# A nanobody against an aminoacyl-tRNA synthetase anticodon-binding domain

The target is a protein containing a class I aminoacyl-tRNA synthetase anticodon-binding domain, and the sequence shown may be just one domain of it. The site spans helices and loops, with nonpolar side chains bordered by lysines and arginines.

Target sequence: MVPLVQERIKTLADVIALVDFFFQEDISYEPEMLIGKKMTAAESLEALRRAYETVAELPSFDEGTLETALRNLAEELGLKAGQLFGIIRVAITGKKVAPPLFGTMANLGRERTLARMEKALKLLEQLAK

Starting nanobody: QVQLVESGGGLVQAGGSLRLSCAASGRTFDIQATGWFRQAPGKEREFVAAIWSFGGRTYYADSVKGRFTISRDNAKNTVYLQMNSLKPEDTAVYYCAADLNGETPEDILEDADYWGQGTQVTVSS

In silico complex, binder last:
């Protein structure tokens, strides 16, 4: 039982890594998905703008650094962590249910993560008008 | 928009087993994670087990590891908690919670919008 379960865990992790690699292309989703839980479009835009600035300036782009910085940002903005993370998850994956967020960001890398967030900011700007 | 209906609680002797069910209805596609929490009289609500929709990743409190198993039936939109080798200290009201956004069980406890009404589990010595 244990060896078979461990083998399946390895296989699933390999599939997740392959799926992350395929996120190199543009993603598409309904812009309204970017609106955070119990938030307005304007509040969501400000949160994502602040997240973009935070991510752009990180000294390193690994899971721990990303998580610490973005949890601190949520606290600064007076948001529950899930409110901020949900906006970012949609911005970088186009989905509300997705792989672990900070691992996904680290695997995408800084450049692609910021590019997807920038596109999402433009979509939110249109919604907030 | 999501309703959670718990079932399967009751009275059982120590060493016995129970299976709790949490049936979800409504906009269930958006559920990121489902968790079980419990609260004994005079104590704070505590984490028991959780399962994430993507990949079926599971988490357990140390006090229940090896005895409890969380699982999901996607066709029925139902999450189960199989509780084996029950002890008197497992006596509590068990709550199901569904969360759209969290990355950890602590995020669920802090921010889940959807909670069941709870089901009593009583383990007699």
């Amino acid at each position: 039982m244990v060896p078979l379960v461990q083998e399946r865990i390895k296989t699933l992790a390999d599939v997740i890594a392959l799926v992350d690699f395929f996120f190199q292309e543009d993603i598409s989703y309904e812009p309204e998905m970017l609106i955070g839980k119990k938030m307005t479009a304007a509040e969501s835009l400000e949160a994502l703008r602040r997240a973009y600035e935070t991510v752009a300036e990180l000294p390193s782009f690994d899971e721990g650094t990303l998580e610490t910085a973005l949890r601190n940002l949520a606290e600064e903005l007076g948001l529950k962590a899930g409110q901020l993370f949900g906006i970012i998850r949609v911005a970088i994956t186009g989905k509300k249910v997705a792989p672990p967020l900070f691992g996904t960001m680290a695997n995408l890398g800084r450049e692609r993560t910021l590019a997807r967030m920038e596109k999402a900011l433009k979509l939110l700007e249109q919604l907030a008008k | 928009q999501v309703q959670l209906v718990e079932s399967g609680g009751g009275l059982v002797q120590a060493g016995g087993s129970l299976r709790l069910s949490c049936a979800a209805s409504g906009r269930t596609f958006d559920i990121q994670a489902t968790g079980w929490f419990r609260q004994a009289p005079g104590k704070e609500r505590e984490f028991v087990a959780a399962i994430w929709s993507f990949g079926g990743r599971t988490y357990y409190a140390d006090s229940v590891k090896g005895r409890f198993t969380i699982s999901r039936d996607n066709a029925k939109n139902t999450v189960y908690l199989q509780m084996n080798s029950l002890k008197p200290e497992d006596t509590a009201v068990y709550y199901c919670a569904a969360d759209l956004n969290g990355e950890t069980p602590e995020d669920i406890l802090e921010d889940a919008d959807y909670w069941g009404q709870g089901t009593q589990v009583t383990v007699s010595s």

Residues are numbered sequentially along each chain, without an antibody numbering scheme. Every structure and binding effect here is inferred by computation, and none has been observed. Each variant is built on the best design so far and compared with it.

## The CDR loops and their charged partners

What happens when R57I and N101H are made together? The binder's R57, in CDR2, rests against target P100. Its N101, in CDR3, lies against target G82 and hydrogen-bonds through its backbone to R89.

The variant is a poorer predicted binder and is dropped. I57 still meets P100, and H101 keeps the old contacts while reaching G86. Binder Q32 also gains a hydrogen bond to the backbone of target A98, and binder D99 a salt bridge to K37. These contacts do not explain the loss.

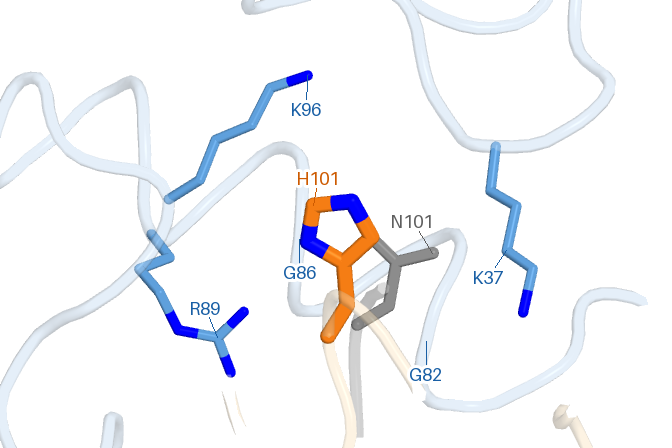
N101H near target G82, G86 and R89, with the old side chain gray, the new one orange and target residues blue. Only one of the repeated predictions is pictured each time, with dashes for its possible hydrogen bonds; only those that persist from model to model count as bonds in the text.

How does the binder take D30W with D113K? D30, in CDR1, only grazes target K96 and V97, while D113, in CDR3, forms a salt bridge with target K37.

Predicted binding is far poorer, and no reliable pose emerges. Placing a lysine opposite K37 would turn attraction into repulsion, though the bulky tryptophan may contribute too.

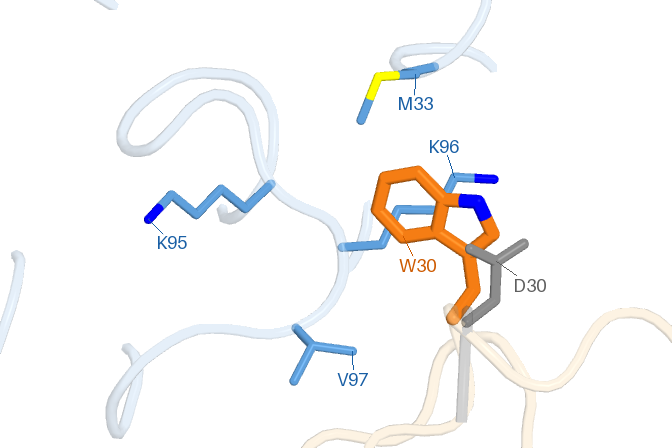
D30W beside target K95, K96 and V97.

What about D107Y and E110D, both in CDR3? Binder D107 makes a salt bridge with target R71, and E110 just brushes target K80.

This is a far poorer predicted binder, which cannot be placed with confidence. Tyrosine lacks the charge to pair with R71, a plausible cause, although the shortening at 110 cannot be cleared.

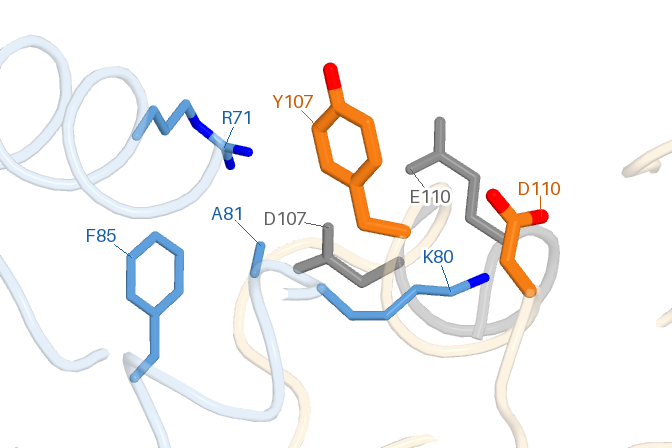
D107Y and E110D near target R71, K80 and A81.

What does D113L do by itself? The binder's aspartate both lies against target K37 and pairs with its charge.

The result is a poorer predicted binder. Leucine still touches K37, but the salt bridge is gone, and new hydrogen bonds from binder Q32 to the A98 backbone and from binder N101 to R89 do not compensate. This lone mutation suggests that the negative charge at 113 matters.

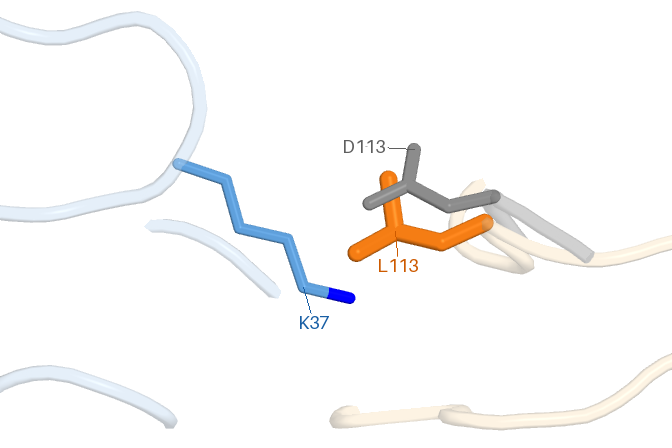
D113L beside target K37.

Suppose Q32E is combined with F54M? Binder Q32, in CDR1, sits at the fringe of target R89 and K96 to A98. F54, in CDR2, presses on target A98 and P99.

The pair makes a far poorer predicted binder, with no dependable pose. Flexible methionine may fit the proline less well than a flat aromatic ring does, but either mutation could be responsible.

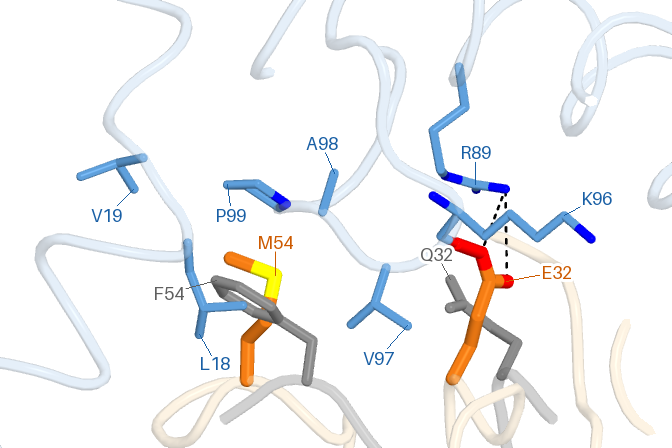
F54M and Q32E near target L18, R89, A98 and P99.

Where do E103Y and D107E lead? Binder E103, in CDR3, lies against target F85, P100 and L101, forms a salt bridge with R89 and hydrogen-bonds to the L101 backbone. D107 pairs with target R71.

They give a far poorer predicted binder whose position is uncertain. D107E keeps its charge, so suspicion falls mainly on E103Y, which removes a carboxylate suited to both an arginine and a backbone NH. The longer side chain at 107 might also fit badly.

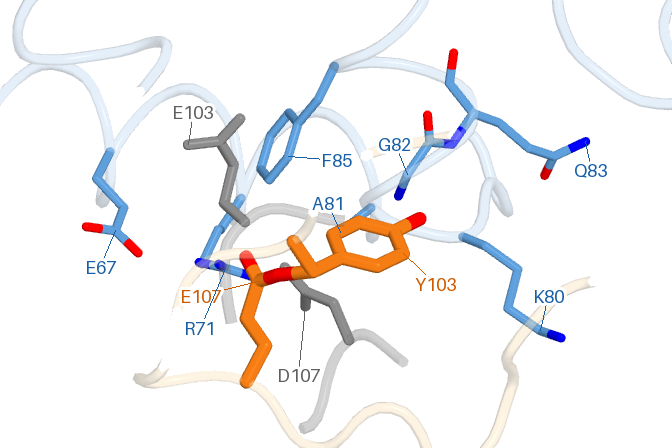
E103Y and D107E near target R71, G82 and F85.

## The rim of the interface

What follows from F29S and L100E? Binder F29, in CDR1, hardly reaches target V97, and binder L100, in CDR3, has only glancing contact with target R89 and K96.

This variant is a better predicted binder, and both mutations are carried forward. The new residues are just as peripheral, so contacts offer no explanation. Shedding little-used hydrophobic side chains, or adding negative charge near a basic surface, may help.

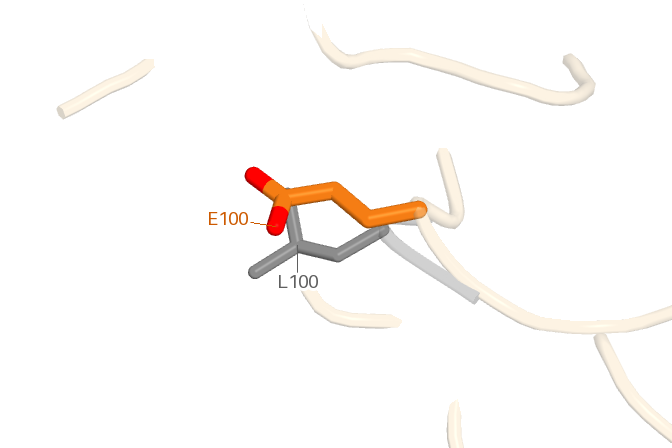
L100E, with no target residue close enough to be drawn.

And if S53A and E110R are added? Binder S53, in CDR2, skims target V97, while E110 skims target K80.

Again the design is a better predicted binder, and both mutations stay. A53 remains marginal, and R110 sits near target R71, a like charge that should repel it. Meanwhile binder E100 gains a salt bridge to K37, as binder D111 loses its salt bridge and backbone hydrogen bond to that lysine. The benefit may come from this rearrangement of CDR3, but neither mutation can be credited alone.

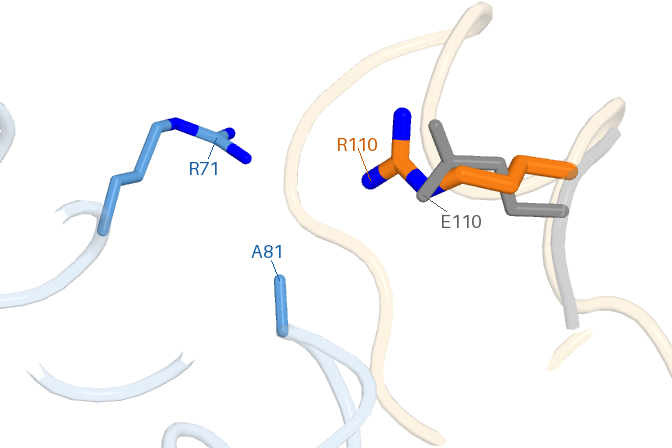
E110R near target R71 and A81.

## The nonpolar patch and the middle of CDR3

How do F54V and E103I fare? Binder F54 now covers target L18, V97, A98 and P99. E103 still engages target F85, R89, P100 and L101.

The variant is a far poorer predicted binder, and no convincing pose is found. Valine probably covers too little of the patch. Isoleucine might suit the nonpolar neighbors of 103, but it can make neither the salt bridge nor the hydrogen bond.

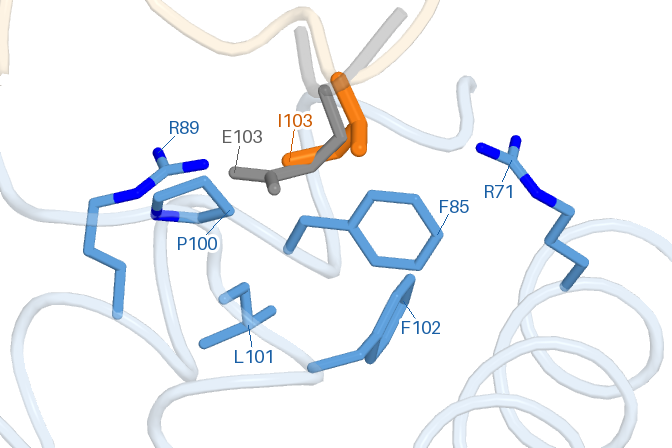
E103I among target F85, R89, P100 and L101.

What of D30S with F54I? Binder D30 lies at the edge of target K96 and V97, and F54 rests on the patch of L18, V97, A98 and P99.

Here the prediction is a poorer binder. I54 touches the same residues as phenylalanine, while S30 grazes only V97. A branched side chain may cover that surface less closely than a ring, though losing the charge near K96 could also matter.

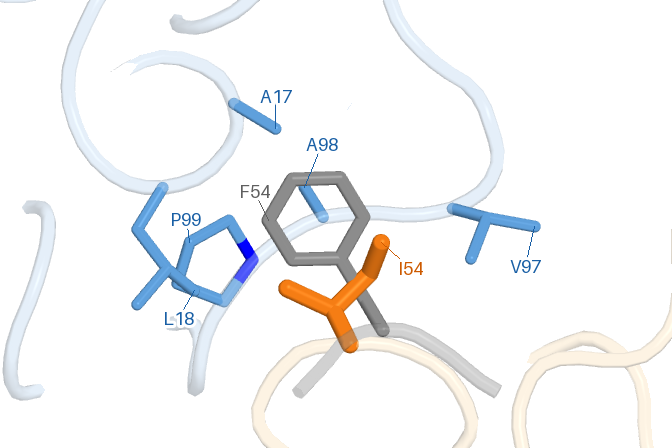
F54I against target L18, V97, A98 and P99.

What difference does one methyl group make in G102A? This binder glycine, in CDR3, has only slight contact with target R89.

It yields a better predicted binder and joins the best design so far. A102 has no lasting contact with the target, but its neighbor N101 gains a hydrogen bond to the backbone of target G82. Alanine allows fewer backbone shapes than glycine, so it may steady the loop between N101 and E103.

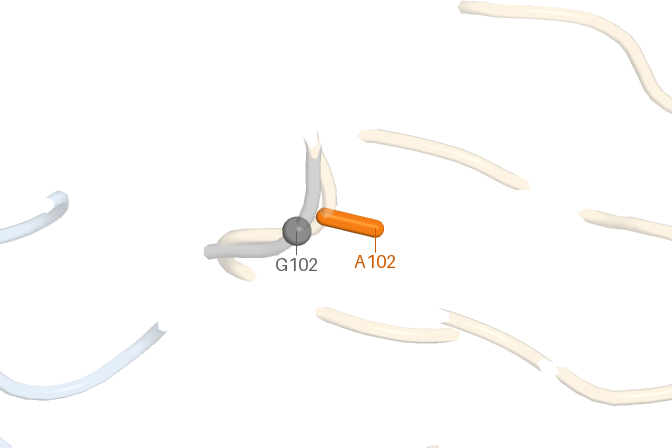
G102A, with no target residue near enough to appear.

What comes of pairing E103F with D113S? Binder E103 touches target F85 and makes its polar bonds to R89 and the L101 backbone. D113 pairs with target K37.

Predicted binding becomes far poorer, and the pose is unresolved. Both mutations remove a carboxylate from a basic partner, which probably outweighs any packing the phenylalanine could offer. Their shares of the loss cannot be separated.

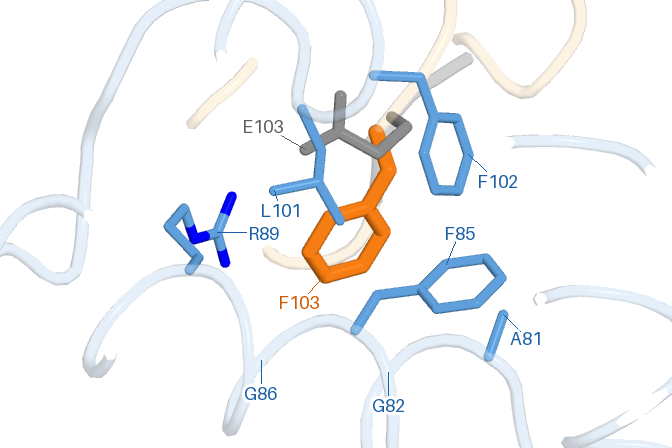
E103F among target F85, G86, R89 and L101.

How would F54L and N101Y behave together? Binder F54 now contacts target L18, V19, A98 and P99. N101 nestles against target G82 and hydrogen-bonds to its backbone and to R89.

They make a far poorer predicted binder. L54 keeps only A98 and P99. Y101 spreads across K37, G82 and G86, but of its hydrogen bonds only the backbone one to R89 survives. Binder Y114 also loses a hydrogen bond to K37, and binder R27 approaches the like-charged K96. Thinner packing at 54 and lost polar bonds at 101 are both plausible causes.

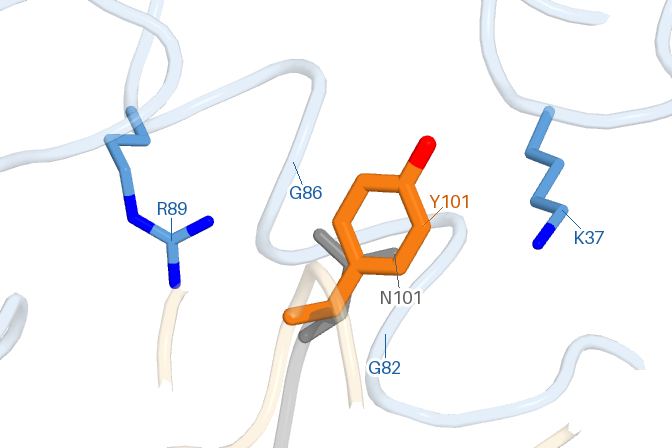
N101Y near target K37, G82, G86 and R89.

## The flanks of CDR3 and CDR1

What does T104R do alone? This binder threonine, in CDR3, lies just within reach of target E67 and R71.

The variant is about as good a predicted binder as before, and it is not kept. R104 forms a salt bridge with E67 but also comes close to the positive R71, and binder Y114 loses its hydrogen bond to K37. The gain and the costs appear to cancel.

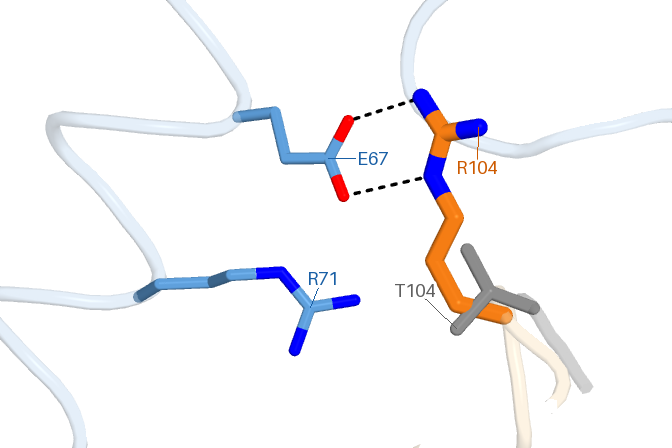
T104R near target E67 and R71.

What if Q32R accompanies R110D? Binder Q32 hydrogen-bonds to the backbone of target A98, and R110 sits near target R71.

A poorer predicted binder results, in a shifted pose. R32 keeps the hydrogen bond but presses against the like-charged R89. D110 touches K80 and makes hydrogen bonds there and at A81. Binder F54 trades A98 for target R8 and P100, binder W52 takes over from R57 at target P100, and binder E100 loses its salt bridge to K37. Repulsion at R89 may drive the shift, though both acidic replacements, at 32 earlier and at 110 here, have also appeared in losing pairs.

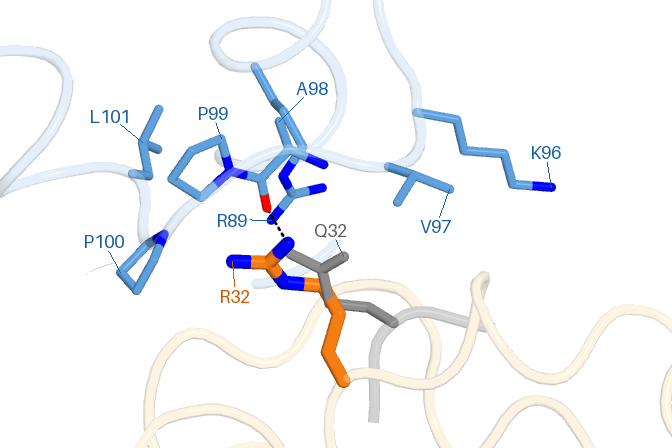
Q32R near target R89, V97 and A98.

What happens when T104R is joined by E100Y? Binder T104 is marginal to target E67 and R71, and binder E100 forms a salt bridge with target K37.

This combination is a poorer predicted binder. R104 behaves as before, and Y114 again loses its bond, while Y100 leaves K37 and merely grazes R89 and K96. Since T104R alone changes little, the loss points to E100Y and the missing salt bridge.

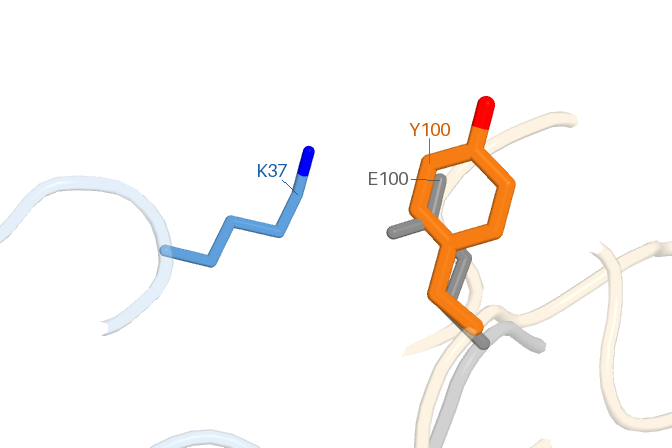
E100Y beside target K37.

How does CDR1 respond to S29E and D30Y? Binder S29 brushes target V97, and D30 brushes K96 and V97.

The variant is neither a better nor a poorer predicted binder to any clear degree, so it is set aside. E29 stays peripheral, and Y30 settles against K96. This edge may contribute little, or the two mutations may offset each other.

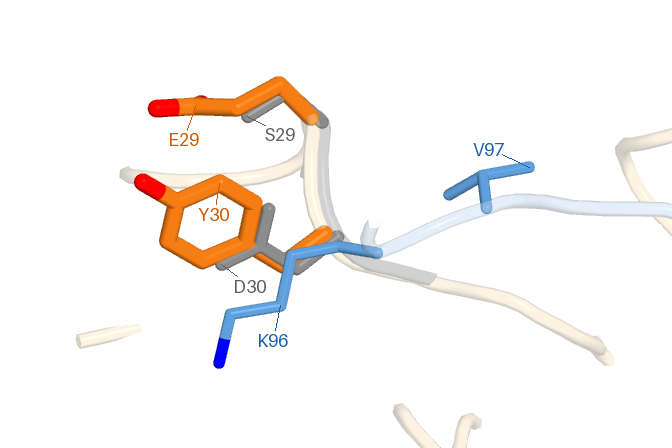
D30Y and S29E near target K96 and V97.

## The whole interface

The best design overall carries F29S, S53A, L100E, G102A and E110R. It is a far better predicted binder than the starting nanobody, and its interface is modelled with confidence.

Final nanobody: QVQLVESGGGLVQAGGSLRLSCAASGRTSDIQATGWFRQAPGKEREFVAAIWAFGGRTYYADSVKGRFTISRDNAKNTVYLQMNSLKPEDTAVYYCAADENAETPEDILRDADYWGQGTQVTVSS

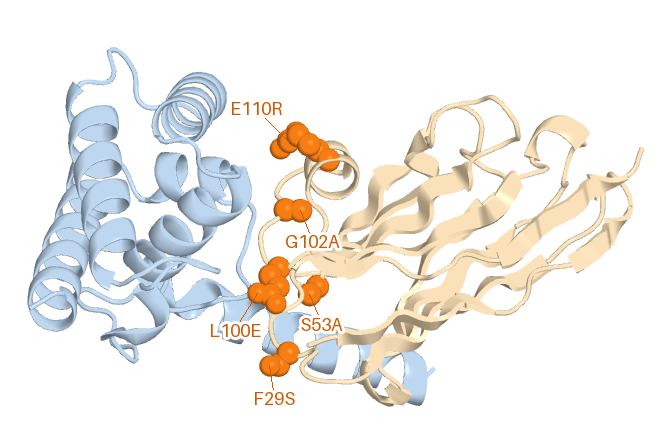
The final complex, with the target pale blue, the binder pale orange and side chains that differ from the start as orange spheres.

What does this target want from a binder? The predictions favor an acidic CDR3 matched to its basic residues: binder E103 for target R89 and the L101 backbone, D107 for R71, and E100 and D113 for K37. The evidence is most direct at 113 and 100, since 103 and 107 change only in paired mutations.

They also favor phenylalanine at binder position 54, over target L18, V19, A98 and P99, and a compact hydrogen-bonding asparagine at 101, against G82 and R89. Every replacement tried at these positions belongs to a losing pair. Binder Q32 and R57 add contacts at target A98 and P100, and alanine is preferred to glycine at binder 102, probably for the loop's shape.

The predictions argue against neutralizing or reversing the paired acids, trading F54 for an aliphatic side chain, putting rings at 101 or 103, or placing a charge at 32. The mutations that are kept all fall at positions that began with little target contact, so the most promising approach here is to preserve the central contacts and adjust the residues around them.